Nanobody mutations against a DUF6884 domain protein

The nanobody covers a mostly helical surface on its target, a DUF6884 domain-containing protein from Candidatus Methanofastidiosa. A hydrophobic patch on this surface is bordered by basic side chains and several glutamates. The binder meets it mainly with CDR3 and framework residues. All structures and changes in binding described here are predicted, not measured.

Target sequence: MKVLLATACGAKKNKGKMPAIDLYKSSRIKAVYNRKNGADFAVLSAKYGLLYPDRIIKDYEQVLDSRGMHKLMPQVIEFIDKYELIVFFKGGSREEYRELIKQASEAINKPLILIGNRNQEDIGKIEELLLKCTKGDLEKIDEIAPSIETYNLP

Starting nanobody: DVQLVESGGGSVQAGGSLRLSCAASGRTSSIETMAWFRQAPGKEREFVVAIDLDDGTTSYADSVKGRFTISVDNAKDTVYLQMNSLKPEDTAVYYCAAIGPSSSRSRVYFYWGLGTQVTVSS

Numbering is sequential along each chain, not an antibody scheme. Each variant mutates the incumbent, the best binder so far.

P101->T + R105->P alters CDR3, where the proline rests against target S66, R67 and H70 and the arginine pairs with target E95 and E96. In this binder, the pair is predicted to reduce binding sharply. No reliable complex emerges, perhaps because moving a proline reshapes the loop.

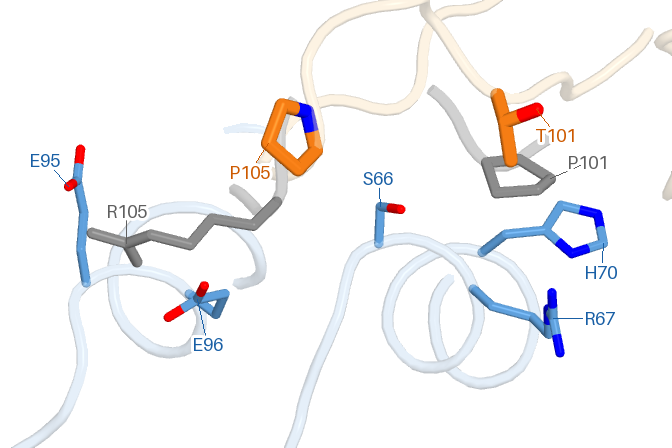
P101->T + R105->P near target H70, E95 and E96, with old side chains gray, new ones orange and target residues blue. Each close-up shows one of several predicted models, with close polar atoms joined by dashes; only those that persist from model to model count as bonds in the text.

D55->Q + S104->V + F110->R replaces, respectively, a residue without steady contact, one grazing target S66, and a ring covering target M73, I77 and A107. Swapped into the incumbent, these greatly impair modelled binding. The pose is uncertain; placing a charge on the hydrophobic patch is a plausible cause.

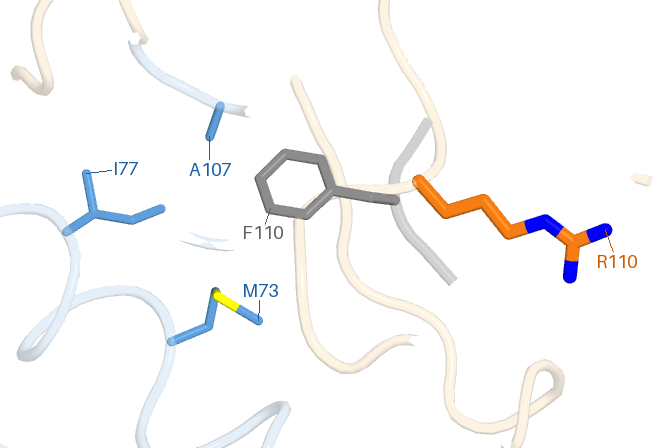
F110->R overlaid on the incumbent's pose, with target M73, I77 and A107.

D55->Y changes only that CDR2 aspartate, which has no steady partner. Think of it as a predicted downgrade. Tyrosine finds no partner either, while binder E32 gains a salt bridge to target K71 and binder R105 stops packing against target E96. These shifts do not clearly explain the loss.

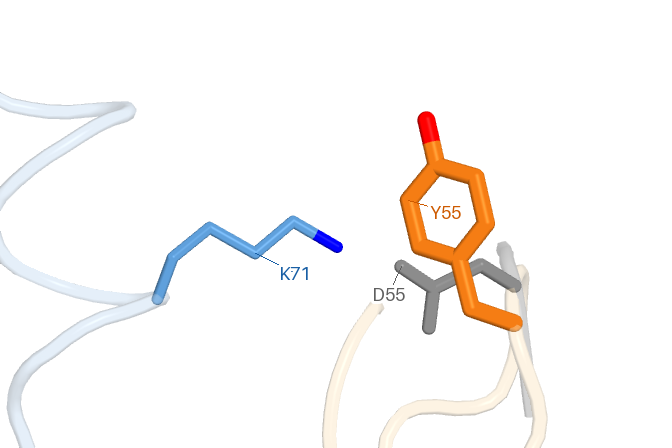
D55->Y with target K71.

D52->I replaces a CDR2 aspartate salt-bridged to target K71. The predicted call is little change in binding. Isoleucine only brushes the lysine, suggesting that this bridge contributes little overall. The starting design stays the incumbent.

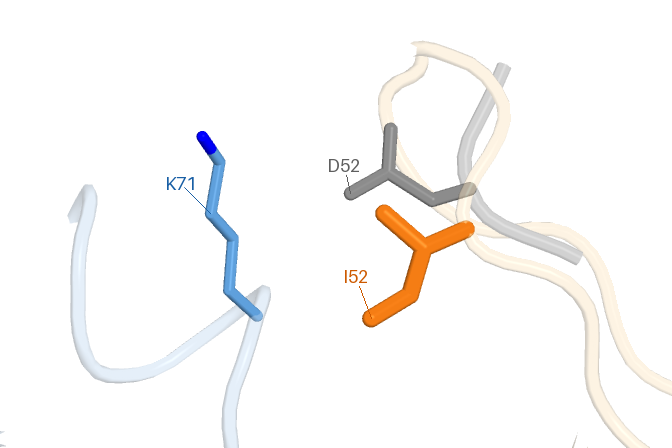
D52->I beside target K71.

S106->Y + F110->Y changes a CDR3 serine nestled against target E95, E96 and E99, along with the ring on the hydrophobic patch. In this binder, the tyrosines strongly reduce computed binding. No dependable pose results. The first ring may be too bulky, or the second may bury an unpaired hydroxyl.

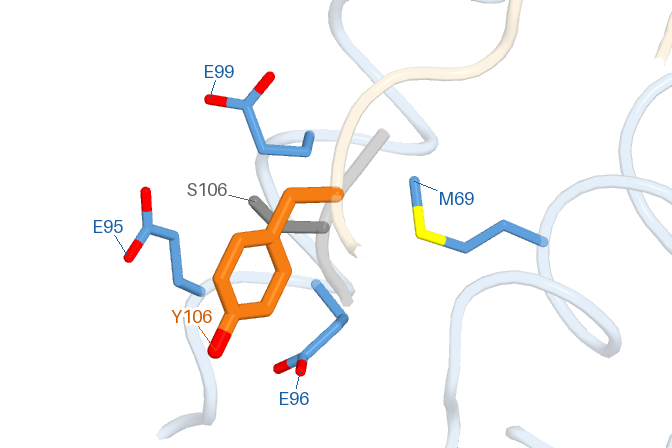
S106->Y among target M69, E95, E96 and E99.

T33->L + R105->W + S106->Y replaces a CDR1 threonine grazing target H70 and P74, plus two residues facing target E95 and E96. Introduced into the incumbent, the set severely impairs predicted binding. The contacts are unresolved, but adjacent aromatic rings could crowd the acidic helix.

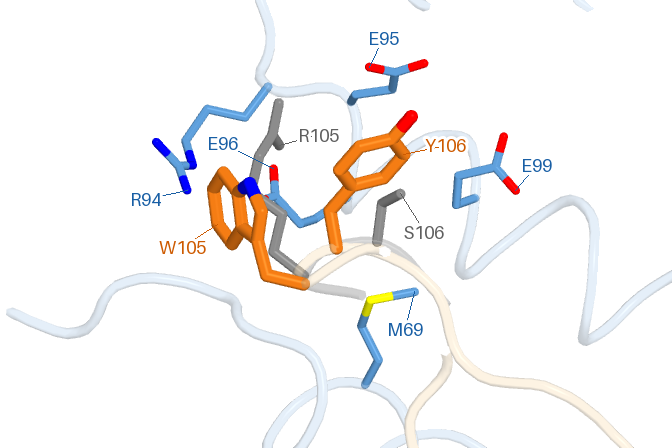
R105->W + S106->Y near target R94, E95, E96 and E99.

E32->D + G100->T shortens a CDR1 glutamate bonded to target R67 and H70 and enlarges a glycine skimming that histidine. Think of the pair as neutral for predicted binding; it is not kept. Binder D32 still leans on the histidine but loses both bonds, which therefore seem dispensable. Binder T100 makes only slight contact.

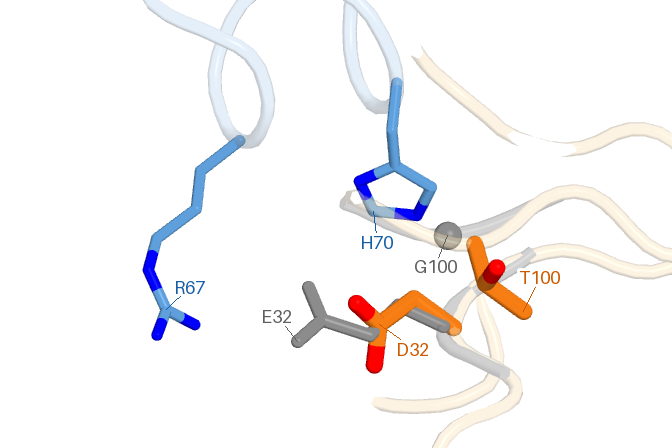
E32->D + G100->T beside target R67 and H70.

I99->T + R105->Q + R107->G replaces an isoleucine against target H70 and arginines paired with target E95, E96 and E99. The predicted call is much weaker binding, with no settled pose. Lost packing, lost charge and a looser CDR3 could each contribute.

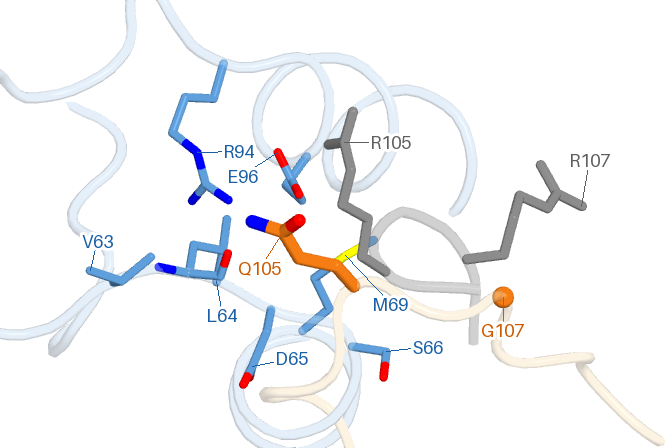
R105->Q + R107->G overlaid on the incumbent's pose, near target S66, M69 and E96.

G100->S + P101->S + R107->L changes the glycine and proline beside target H70 and the arginine contacting target E99 and Q103. In this binder, the combination greatly reduces expected binding. No reliable placement emerges, possibly because the loop needs the proline's rigidity or a positive charge at position 107.

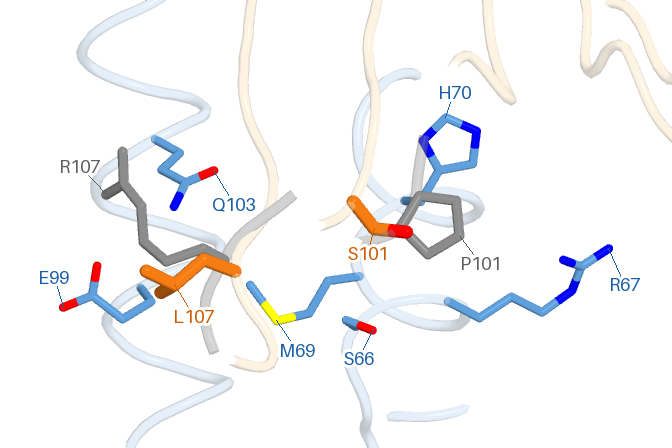
P101->S + R107->L with target S66, H70, E99 and Q103.

G100->S + V108->Y + F110->T changes the same glycine, a valine against target M69 and H70, and the phenylalanine on the hydrophobic patch. Swapped into the incumbent, they badly impair modelled binding and leave the pose undefined. Tyrosine may overfill one site while threonine underfills the other.

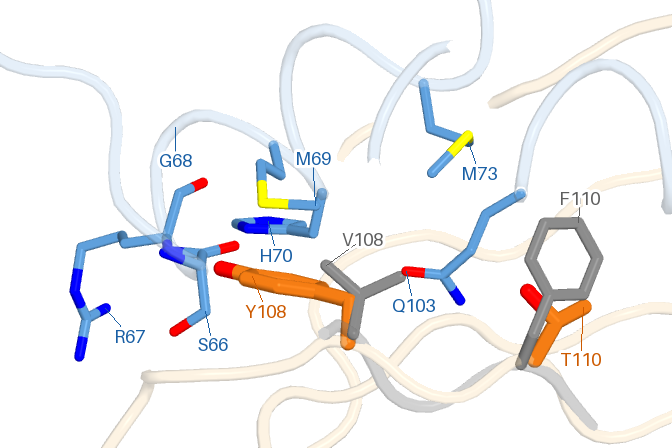
V108->Y + F110->T overlaid on the incumbent's pose, near target M69, H70 and M73.

D54->E + S106->T lengthens a CDR2 aspartate lacking steady contacts and adds a methyl to the serine hydrogen-bonded to target E95. Think of this as a large predicted upgrade, and the new incumbent. Binder E54 forms salt bridges with target R67 and K71, probably thanks to its extra reach. Binder T106 loses the serine's hydrogen bond but keeps its packing, and its backbone bonds to target Q103. Neither mutation can be credited alone.

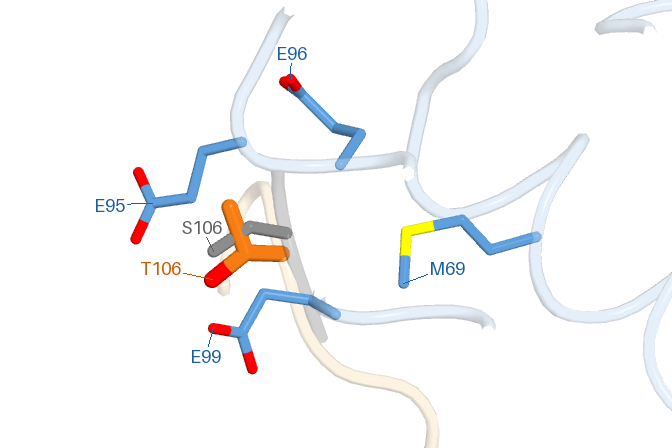
S106->T among target M69, E95, E96 and E99.

S59->T + R105->Y + F110->D alters a serine hydrogen-bonded to target E78, the arginine at target E95 and E96, and the ring over target M73, I77 and A107. The predicted call is a steep loss of binding. The complex is unresolved; burying aspartate against nonpolar residues would likely be costly.

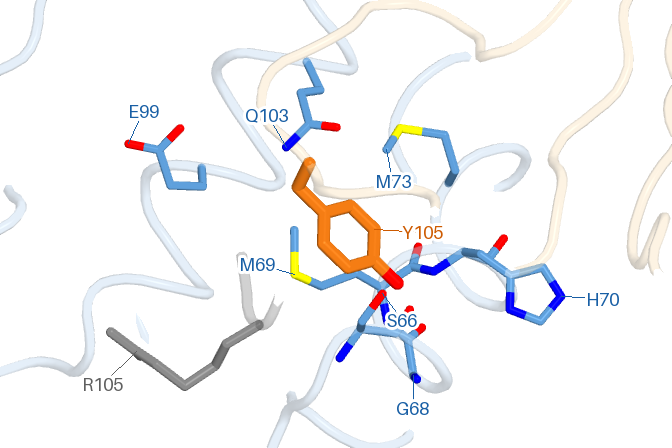
R105->Y overlaid on the incumbent's pose, near target S66, M69 and E99.

S102->H + R107->K changes two residues whose backbones now bond to target S66, with the arginine also lying against target Q103. In this binder, the pair leaves predicted binding about the same and is not kept. Both bonds persist, plausibly because they do not depend on the side chains.

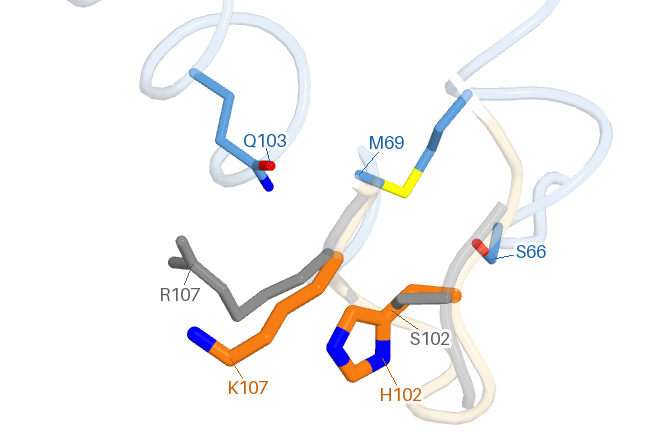
S102->H + R107->K with target S66, M69 and Q103.

E32->G + D52->I + R107->K replaces residues touching target H70, target K71, and target S66 and Q103, respectively. Swapped into the incumbent, the trio boosts predicted binding and is carried forward. Binder I52 packs against target K71, and binder K107 pairs with target E99. Binder G32 hardly reaches target H70, but its neighbour T33 gains a hydrogen bond to that histidine's backbone. Since the other two mutations appeared in neutral variants, the gain may come from the glycine or from the combination.

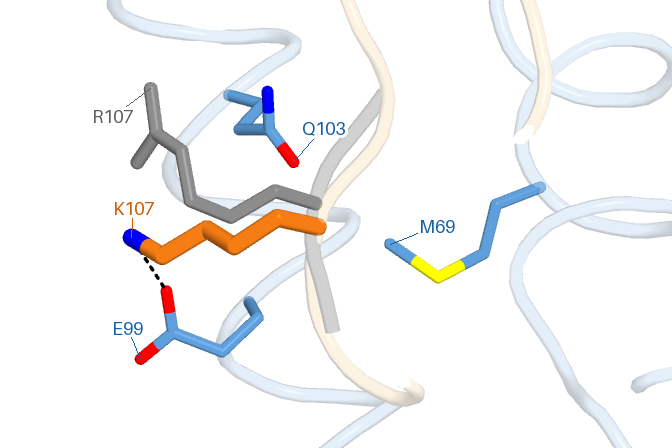
R107->K with target M69, E99 and Q103.

T33->S + I99->H + V108->T changes three residues around target H70, with the isoleucine also touching target M73 and the valine target S66 and M69. Think of it as a major predicted downgrade. No trustworthy pose remains, suggesting that this cluster needs its nonpolar surface.

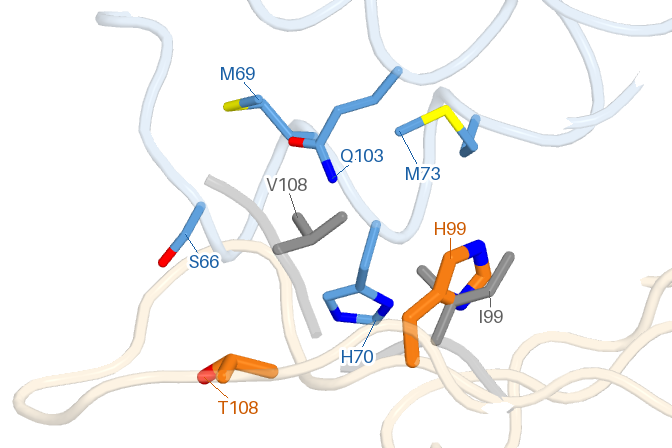
I99->H + V108->T overlaid on the incumbent's pose, with target M69, H70 and M73.

T106->L replaces the threonine lying against target E95, E96 and E99. The predicted call is no real change, so threonine stays. Leucine touches the same glutamates, implying that a hydroxyl is unnecessary here.

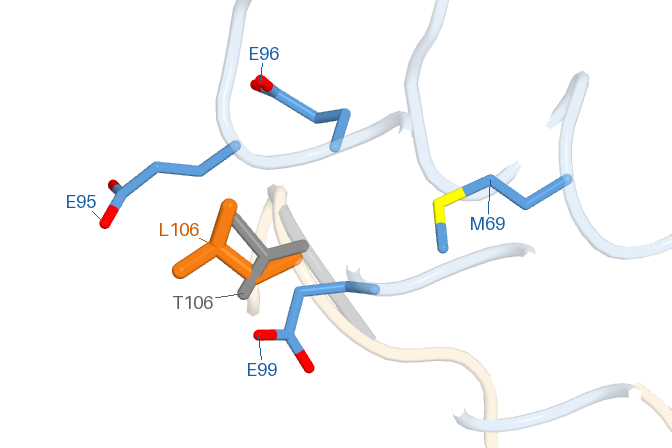
T106->L among target M69, E95, E96 and E99.

I99->N + S102->L + R105->Y replaces the isoleucine on target H70 and M73, the serine at target S66, and the arginine at target E95 and E96. In this binder, the set sharply reduces computed binding. The pose is unreliable. A polar residue at position 99 is again a suspect, though never tested alone.

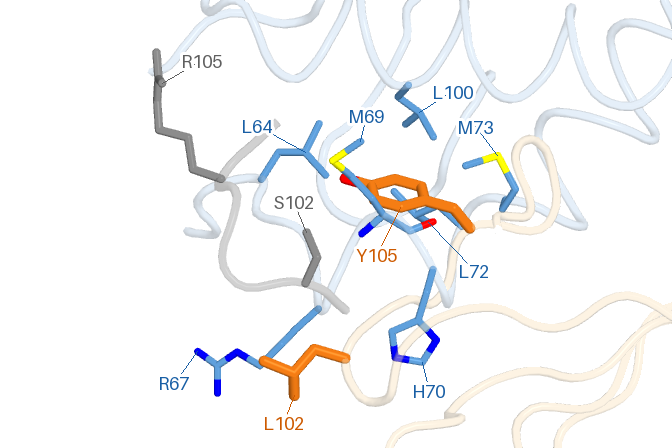
S102->L + R105->Y overlaid on the incumbent's pose, near target R67, M69, H70 and M73.

R105->G removes the side chain salt-bridged to target E95 and E96. Swapped into the incumbent, it boosts predicted binding and is kept. Glycine merely grazes target S66, so the contacts do not explain the gain. It may relax the loop, and exposed salt bridges often add little because water competes for the charges. Earlier losses involving this position therefore cannot simply be blamed on removing arginine.

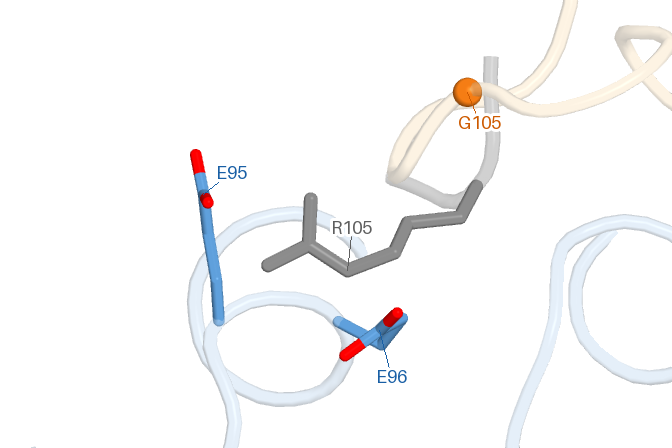
R105->G beside target E95 and E96.

The best design overall carries E32->G + D52->I + D54->E + R105->G + S106->T + R107->K. It is predicted to bind far better than the start, with a confidently modelled interface.

Final nanobody: DVQLVESGGGSVQAGGSLRLSCAASGRTSSIGTMAWFRQAPGKEREFVVAIILEDGTTSYADSVKGRFTISVDNAKDTVYLQMNSLKPEDTAVYYCAAIGPSSSGTKVYFYWGLGTQVTVSS

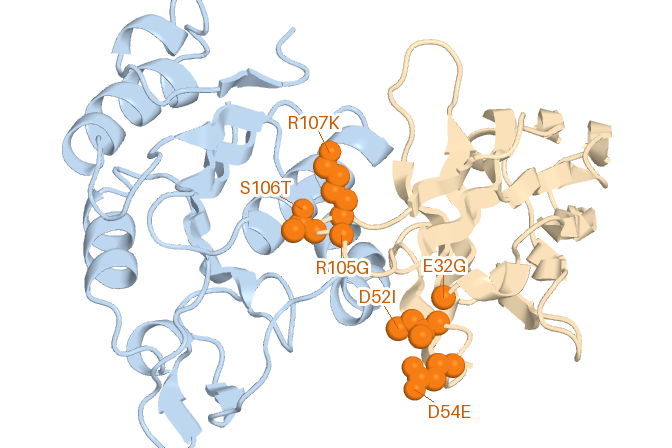
The final complex, with the target pale blue, the binder pale orange and side chains that differ from the start as orange spheres.

The predictions favor a binder with a nonpolar contact core: I99, P101 and V108 around target H70, and F110 over target M73, I77 and A107. Framework F37, F47 and W112, never mutated here, extend that coverage. Around this core, the favored binder has T33 hydrogen-bonding to target H70 with glycine beside it at 32, and a long acidic side chain at 54 reaching target K71, against which I52 can pack. Near the target's acidic helix, it has glycine at 105, a medium-sized residue such as threonine or leucine at 106, and a long basic side chain at 107.

The predictions argue against tyrosine at binder position 55. They also disfavor polar replacements at 99, 108 or 110, tyrosine at 106, and losing P101 or the charge at 107, although that evidence comes only from combined mutations. Overall, they favor preserving packing and loop fit over keeping every salt bridge.